# Shaping a nanobody against IMP dehydrogenase

The target is a bacterial inosine-5'-monophosphate dehydrogenase, an enzyme of guanine nucleotide synthesis. The sequence used may cover just one domain.

Target: MMCPVCGYDNLPGEEMCASCLQPLTQLDEPQPRDPLSEALMRTEVRELRPQKPITVLPTTSVRDAIRRMVEFSIGAVLVVNESGQLVGIFSERDVLMRVVGLHEQFENLPVSLFMTPNPEGVKDDHSVLFAVHKMDAGDYRHLPVVRDCKPLGVISARDILRFITNHL

Starting nanobody: QVQLQESGGGLVQAGGSLRLSCAASGSIFSIKLVDWDRQAPGKQRELVATINDIGITAYADSVKGRFTISRDNAKNTVYLQMNSLKPEDTAVYYCNAFIKTLSGIEGNYWGQGTQVTVSS

Here is the predicted structure of the unmutated complex.
């Protein structure tokens, strides 16, 4: 039984998550504060329909990575090696925090200088609640959806807000 | 508060060497990226070398093979080893670092610059 909060795979019939101590039986019992949390626990990341990832190589220039963000109207690109394995994430926040006040030559530098290396991700069968927890704990606005170290998609804080709004 | 202090500049004969240091002090969790820039009189500031927190480097074409950037994370210090110096390397050299503080705030910090003069 996969814990909807932390993603740990518990033995069938366990009442508490072995990793985070979340009650697993609570899924069947109403809690006064959390009809929304129950929905988030029962909904998998794949149901958010994560967008296909826009990827670049570590050697891709910052200019070209930004052009991809603009072209596809996305806030982050994923950095993959030549084997297709996820090695980083490069976001519009990285641009804003690094671009202002920097000299004009930064745009020709490789994205690997500026990316967040080895980003945490989620699997497509993790709960939406687990993804919310990951975003909150790491202060992320974008979360890669991965399988076997390769990106399947990206979810954003906006994707989660859209789900929440549709569920109210 | 985070502060950057450059040192190691000075006057040197062409063909000589200098080692610049950029020491960061204060509430530092990590130094994510360090640039060395230079600005000669009447010219625009230009990137000389850069190094990130996983050791990836880049160099301006004019200094490749002569300059080496390195870092000592235990000392929060970044170095620029400058060999085979030429009169055209004469400039004020600045360090700039993108730093995450212990409170989690990320930002850019700038040194005051150190003069390097290469006489012919």
């Amino acid at each position: 039984m996969m814990c909807p909060v932390c993603g740990y795979d518990n033995l069938p019939g366990e009442e508490m998550c072995a990793s985070c101590l979340q009650p697993l039986t609570q899924l069947d019992e109403p809690q006064p504060r959390d009809p929304l949390s129950e929905a988030l626990m029962r909904t998998e990341v794949r149901e958010l329909r994560p967008q296909k990832p826009i990827t670049v190589l570590p050697t891709t220039s910052v200019r070209d990575a930004i052009r991809r963000m603009v072209e596809f109207s996305i806030g982050a690109v994923l950095v993959v090696n030549e084997s297709g394995q996820l090695v980083g994430i490069f976001s519009e926040r990285d641009v804003l925090m690094r671009v202002v006040g920097l000299h004009e030559q930064f745009e020709n530098l490789p994205v690997s200088l500026f990316m967040t290396p080895n980003p945490e991700g989620v699997k497509d069968d993790h709960s939406v609640l687990f993804a919310v927890h990951k975003m909150d704990a790491g202060d992320y606005r974008h979360l890669p959806v991965v399988r076997d170290c390769k990106p399947l998609g990206v979810i954003s804080a906006r994707d989660i807000l859209r789900f929440i709004t549709n569920h109210l | 508060q985070v502060q950057l202090q450059e040192s190691g500049g000075g006057l040197v004969q062409a063909g000589g060497s200098l080692r610049l240091s950029c020491a960061a002090s204060g509430s530092i969790f990590s130094i994510k990226l360090v640039d060395w820039d230079r600005q000669a009189p009447g010219k625009q500031r230009e990137l000389v070398a850069t190094i990130n927190d996983i050791g990836i480097t880049a160099y301006a074409d004019s200094v490749k093979g002569r300059f080496t950037i390195s870092r000592d994370n235990a000392k929060n210090t970044v170095y620029l080893q400058m060999n085979s110096l030429k009169p055209e390397d004469t400039a004020v050299y600045y360090c700039n670092a993108f730093i995450k503080t212990l409170s989690g705030i990320e930002g850019n910090y700038w040194g005051q610059g150190t003069q390097v003069t290469v006489s012919s």

The site spans helix and loop residues from the target's Arg93 to Pro117, including the nonpolar Met97, Leu113 and Phe114. Numbering is sequential along each chain and follows no antibody scheme. All structures are predictions, and the binding outcomes are computed from them rather than measured.

## Mutant 1

What happens when the starting binder takes N52V in CDR2 and N108W in CDR3?

Result: Computed binding drops sharply, and the starting design stays. The binder's Asn52 and Asn108 originally hydrogen-bond to the target backbone at Ser112 and Met97, respectively. The mutant cannot be placed reliably, so losing those bonds is only a possible cause.

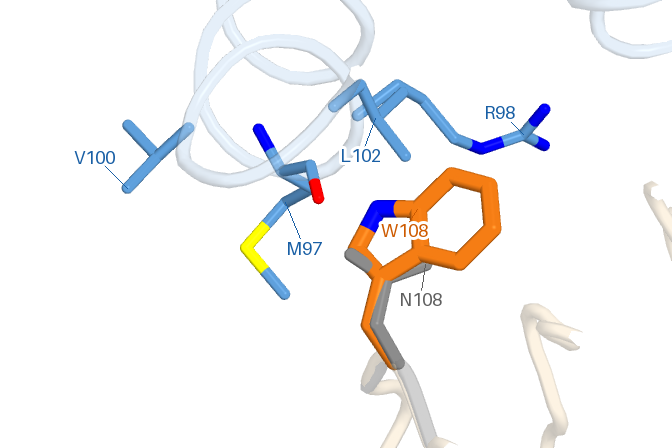
N108W, with the mutant overlaid on the earlier pose, near target Met97, Arg98 and Leu102 (old side chain gray, new orange, target blue). The close-ups each come from a single predicted structure, whose polar contacts are dashed; the discussion ignores those that don't recur across predictions.

## Mutant 2

How does the binder respond to L33F in CDR1 with I54A in CDR2?

Result: Computed binding falls steeply, and both changes are discarded. Before the changes, Leu33 rests on target Leu113 and Phe114, and Ile54 on target Pro117. Enlarging one side chain and shrinking the other may spoil the fit, but there is no dependable pose to check.

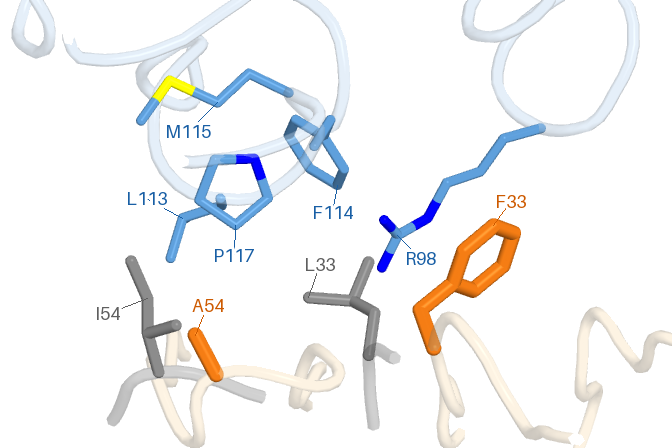
L33F and I54A near target Leu113, Phe114 and Pro117.

## Mutant 3

What does T50V in CDR2 do?

Result: Computed binding goes up greatly, making this the best design so far. Both threonine and valine lie against target Leu113. Valine keeps the branched shape but swaps a hydroxyl for a methyl, which probably suits this nonpolar neighbor better. The binder's Leu47 also gains packing with target Gln105, and its Asn108 with target Leu102.

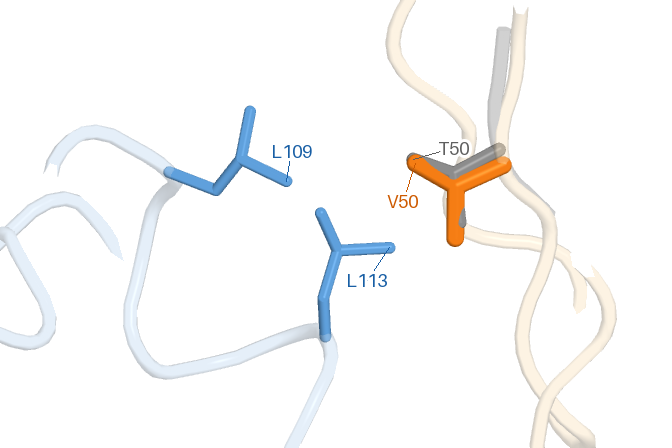
T50V beside target Leu109 and Leu113.

## Mutant 4

Where do V50L and the CDR3 change E106D take computed binding?

Result: It goes far down, so neither is kept. The longer Leu50 meets target Leu109 instead of Leu113. The shorter Asp106 only grazes target Arg93, with which Glu106 forms a salt bridge. The binder also loses backbone hydrogen bonds from Leu47 to target Gln105 and from Asn52 to target Leu113. Side-chain length may matter at either changed position.

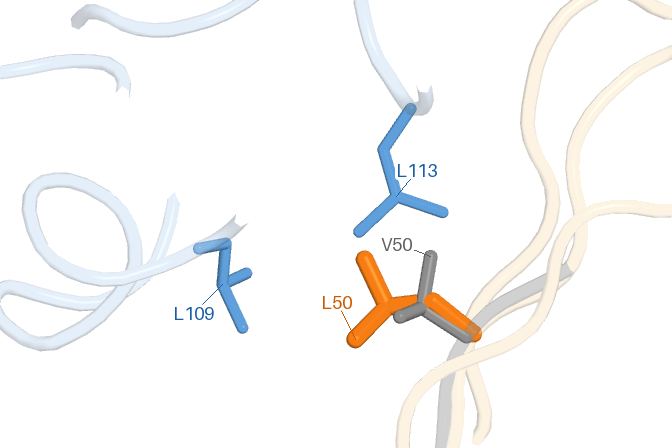
V50L beside target Leu109 and Leu113.

## Mutant 5

What follows from D53Q, I56V and T57F, all in CDR2?

Result: Computed binding rises, and the mutant becomes the best design so far. Gln53 settles against target Pro117, which Asp53 only brushes. Val56 preserves isoleucine's packing with target Ser112 and Leu113, while position 57 stays marginal to Leu113. The longer, uncharged glutamine may suit the proline ring, but no change is tested alone.

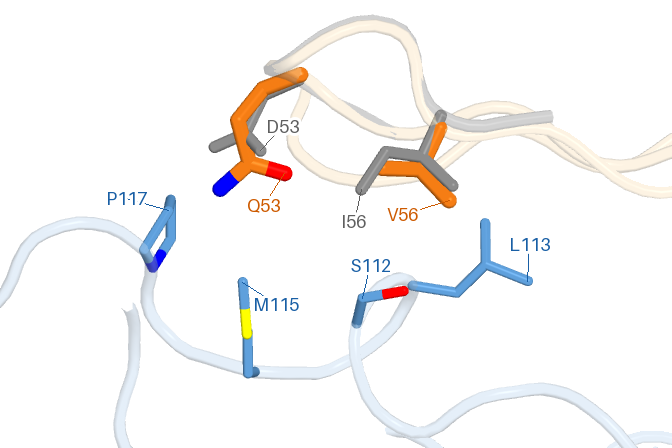
I56V and D53Q near target Ser112, Leu113 and Pro117.

## Mutant 6

How does N52Y fare alongside F98L in CDR3?

Result: The pair sends computed binding far down and is dropped. In the best design so far, Asn52 hydrogen-bonds to the backbone of target Ser112 and Leu113, and Phe98 lies on target Met97 and Arg98. Tyrosine may be too bulky or leucine too small, though the mutant's placement is too uncertain to tell.

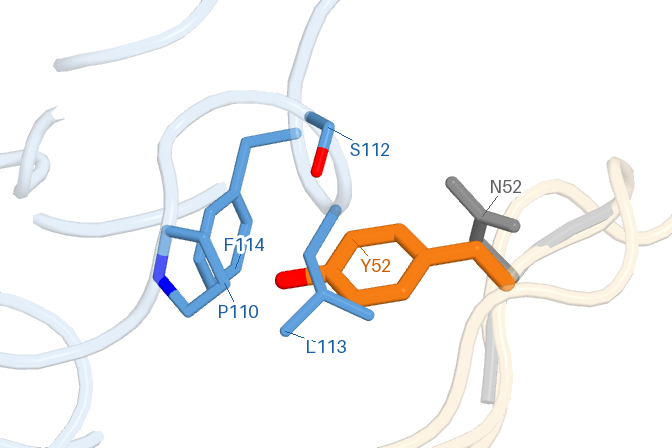
N52Y, with the mutant overlaid on the earlier pose, near target Ser112, Leu113 and Phe114.

## Mutant 7

What is the effect of D35N in CDR1?

Result: Computed binding holds about level, and Asp35 stays. Its hydrogen bond to target His103 gives way to faint contact between Asn35 and target His103 and Phe106. That bond and the negative charge therefore seem to contribute little.

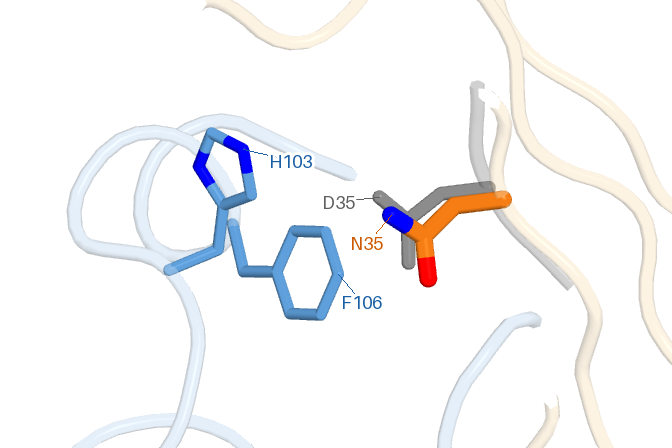
D35N near target His103 and Phe106.

## Mutant 8

What comes of adding acids through S30E in CDR1 and G55D in CDR2?

Result: Up goes computed binding, giving a new best design so far. Neither position touches the target consistently, before or after. The binder's Leu47 picks up packing with target Leu109, but the contacts do not explain how these changes help.

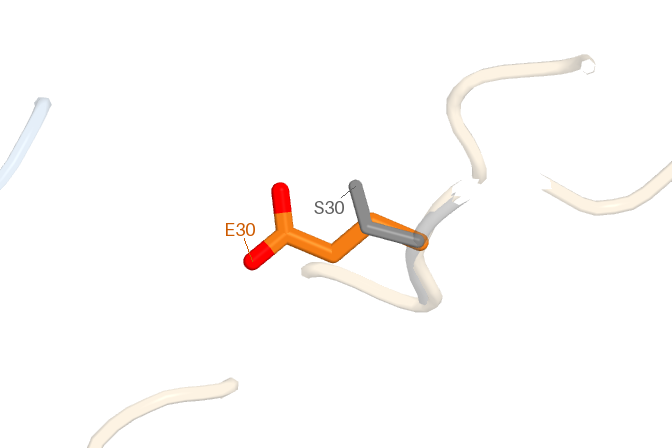
S30E, with no target residue close enough to be drawn.

## Mutant 9

What does N52A do by itself?

Result: Computed binding plunges, so Asn52 is retained. Alanine still touches target Leu113, but its methyl cannot hydrogen-bond to the backbone there or at Ser112. The binder's Gln53 and Ile54 also lose their packing with target Pro117. This isolated change suggests that the asparagine anchors CDR2, consistent with the earlier mutants carrying valine or tyrosine here.

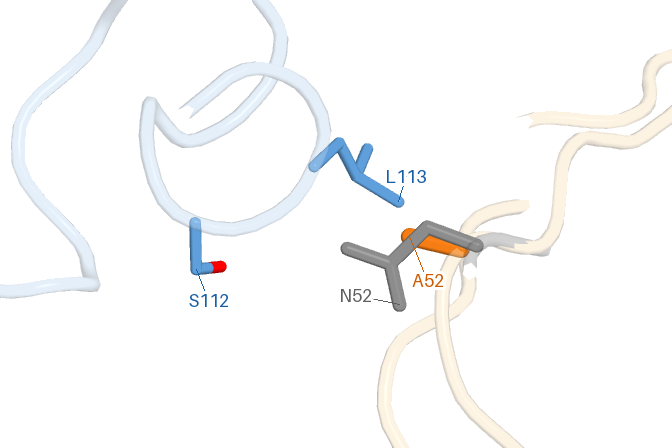
N52A beside target Ser112 and Leu113.

## Mutant 10

How do L33Y, V56S and F98W perform together?

Result: Computed binding is much lower, and none is adopted. Tyr33 keeps target Phe114 but trades Leu113 for target Arg98 and Phe106. The small, polar Ser56 largely gives up valine's packing with target Ser112 and Leu113, while Trp98 keeps phenylalanine's partners.

The binder's Glu106 gains a salt bridge to target Arg98, but its Lys32 now sits near that like charge, and its Asn108 loses the bond to target Met97. Poorer coverage of Leu113 is one of several plausible causes.

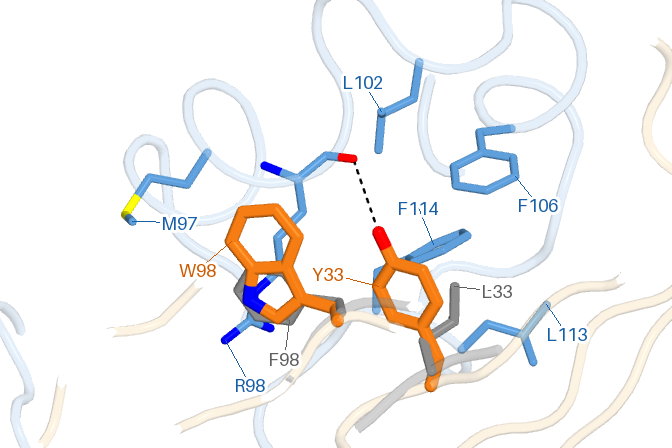
L33Y and F98W near target Met97, Arg98, Phe106, Leu113 and Phe114.

## Mutant 11

Which way does computed binding move with V50T and F57I?

Result: It moves down, so Val50 and Phe57 remain. Thr50 still meets target Leu113, and Ile57 skims it just as phenylalanine does. However, the packing gained in mutant 3 disappears: binder Leu47 with target Gln105, and binder Asn108 with target Leu102. That reversal points toward the restored hydroxyl, although F57I may contribute.

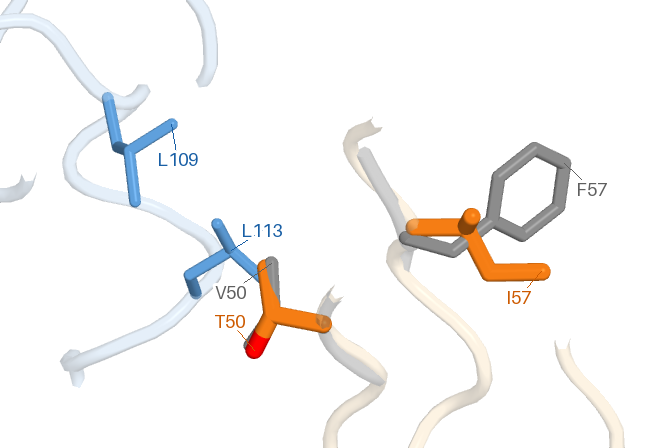
V50T and F57I near target Leu109 and Leu113.

## Mutant 12

What happens when D35N is paired with Q53G?

Result: Computed binding declines, and the pair is set aside. Position 35 now lies against target Phe106 as either aspartate or asparagine. Glycine has no side chain to replace Gln53 on target Pro117, and the binder's Leu47 loses its packing with target Leu109. Since D35N alone made little difference in an earlier design, Q53G is the likelier cause.

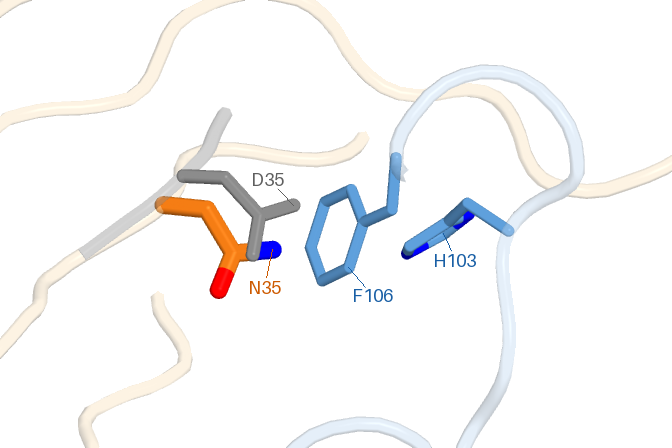
D35N near target His103 and Phe106.

## Mutant 13

How does the binder take F98R alone?

Result: The change brings computed binding down, and Phe98 stays. The new arginine still packs against target Met97, but places a positive charge near the target's own Arg98, where the neutral ring had packed. Repulsion is a reasonable inference. The binder's Asn108 also loses its packing with target Leu102.

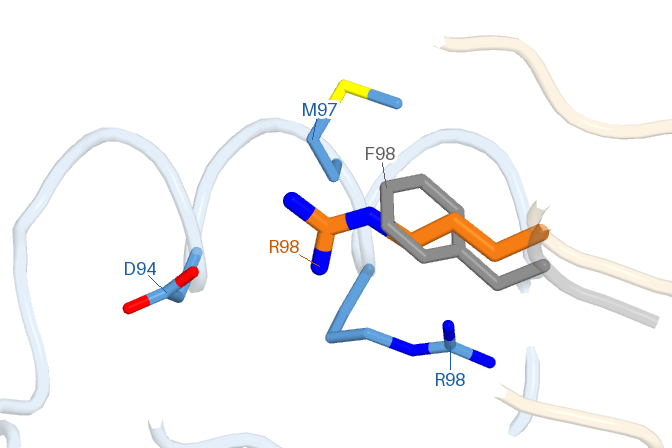
F98R near target Asp94, Met97 and Arg98.

## Mutant 14

What do L33R, N52L and V56L do in combination?

Result: Computed binding ends up far lower, and all are discarded. The original residues all touch target Leu113, but the mutant yields no trustworthy pose. Losing Asn52's backbone hydrogen bonds might be enough, given mutant 9. A charge at binder position 33, beside target Leu113 and Phe114, could add to the cost.

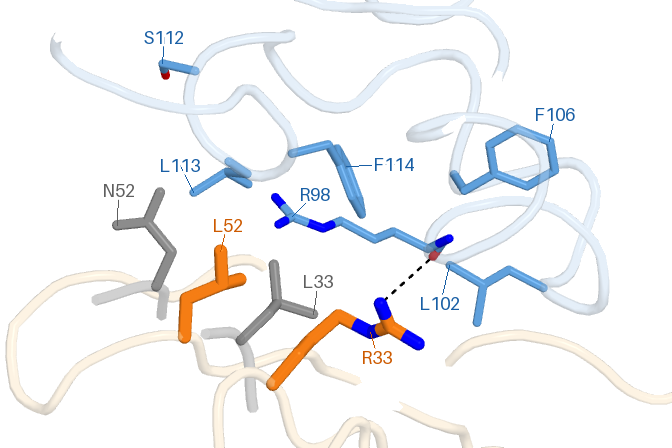
L33R and N52L near target Arg98, Ser112, Leu113 and Phe114.

## Mutant 15

How do L33F and I54A fare in the current design, joined by V56I?

Result: There is a large fall in computed binding, and nothing is carried forward. Phe33 keeps leucine's partners and adds target Phe106, the binder's Val50 reaches target Leu109, and Ile56 packs as valine does. Ala54, however, no longer holds target Pro117. Extra contacts evidently do not ensure a better fit. The pair shared with mutant 2 is suspect, but neither change is isolated.

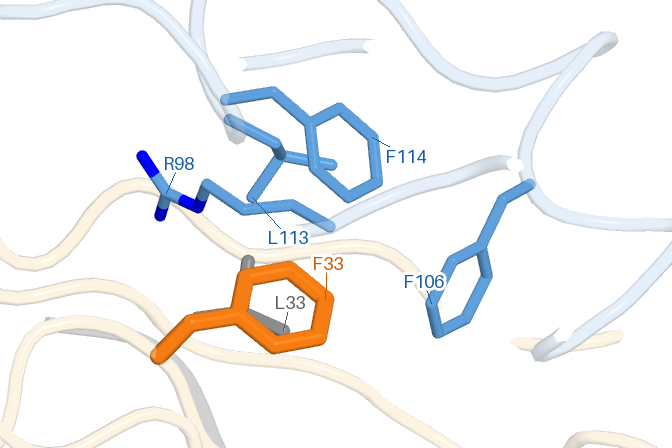
L33F near target Arg98, Phe106, Leu113 and Phe114.

## Mutant 16

What is the outcome of F57W, F98W and N108H?

Result: Computed binding goes down, leaving the best design so far in place. Trp57, like phenylalanine, scarcely reaches target Leu113. Trp98 keeps target Met97 but loses target Arg98. His108 preserves the hydrogen bond to Met97's backbone but not the packing with target Leu102. The larger CDR3 side chains may fit less closely, though their effects cannot be separated.

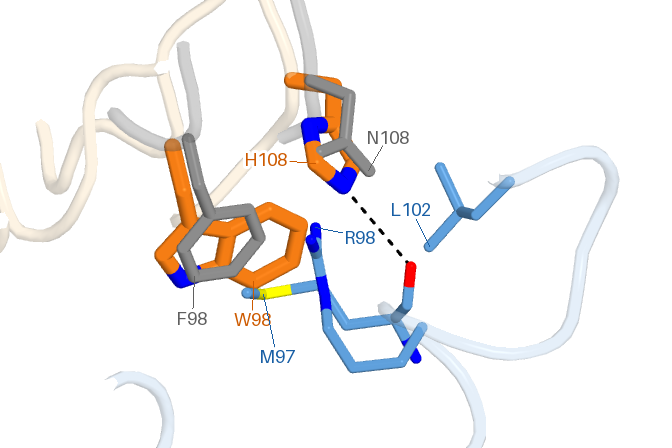
N108H and F98W near target Met97, Arg98 and Leu102.

## What the predictions favor

The best design overall is mutant 8, carrying S30E, T50V, D53Q, G55D, I56V and T57F. Its computed binding is far above the starting design's, and its interface is predicted with confidence.

Final nanobody: QVQLQESGGGLVQAGGSLRLSCAASGSIFEIKLVDWDRQAPGKQRELVAVINQIDVFAYADSVKGRFTISRDNAKNTVYLQMNSLKPEDTAVYYCNAFIKTLSGIEGNYWGQGTQVTVSS

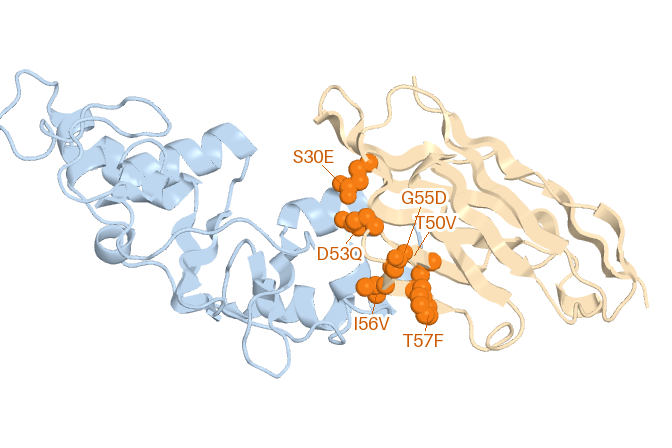
The final complex, with the target pale blue, the binder pale orange and side chains that differ from the start as orange spheres.

The predictions favor modestly sized nonpolar side chains around target Leu113: the binder's Leu33, Val50 and valine or isoleucine at 56. Beside them, Asn52 supplies a compact amide for the target backbone, and Gln53 and Ile54 cover target Pro117. Val50 and Asn52 have the clearest support, from changes made alone.

In CDR3, the favored design sets a neutral ring, Phe98, against target Met97 and Arg98. Glu106 reaches target Arg93, and Asn108 bonds to Met97's backbone while touching target Leu102. The framework contributes through Leu47 at target Gln105 and its neighbors, Asp37 at His103 and Trp110 at Leu102, though none of these is varied.

The predictions argue against replacing Asn52, restoring threonine at binder position 50 or putting a positive charge at 98. More tentatively, since the evidence comes from combined changes, they discourage enlarging binder positions 33, 50, 98 and 108 or shortening 53, 54 and 106.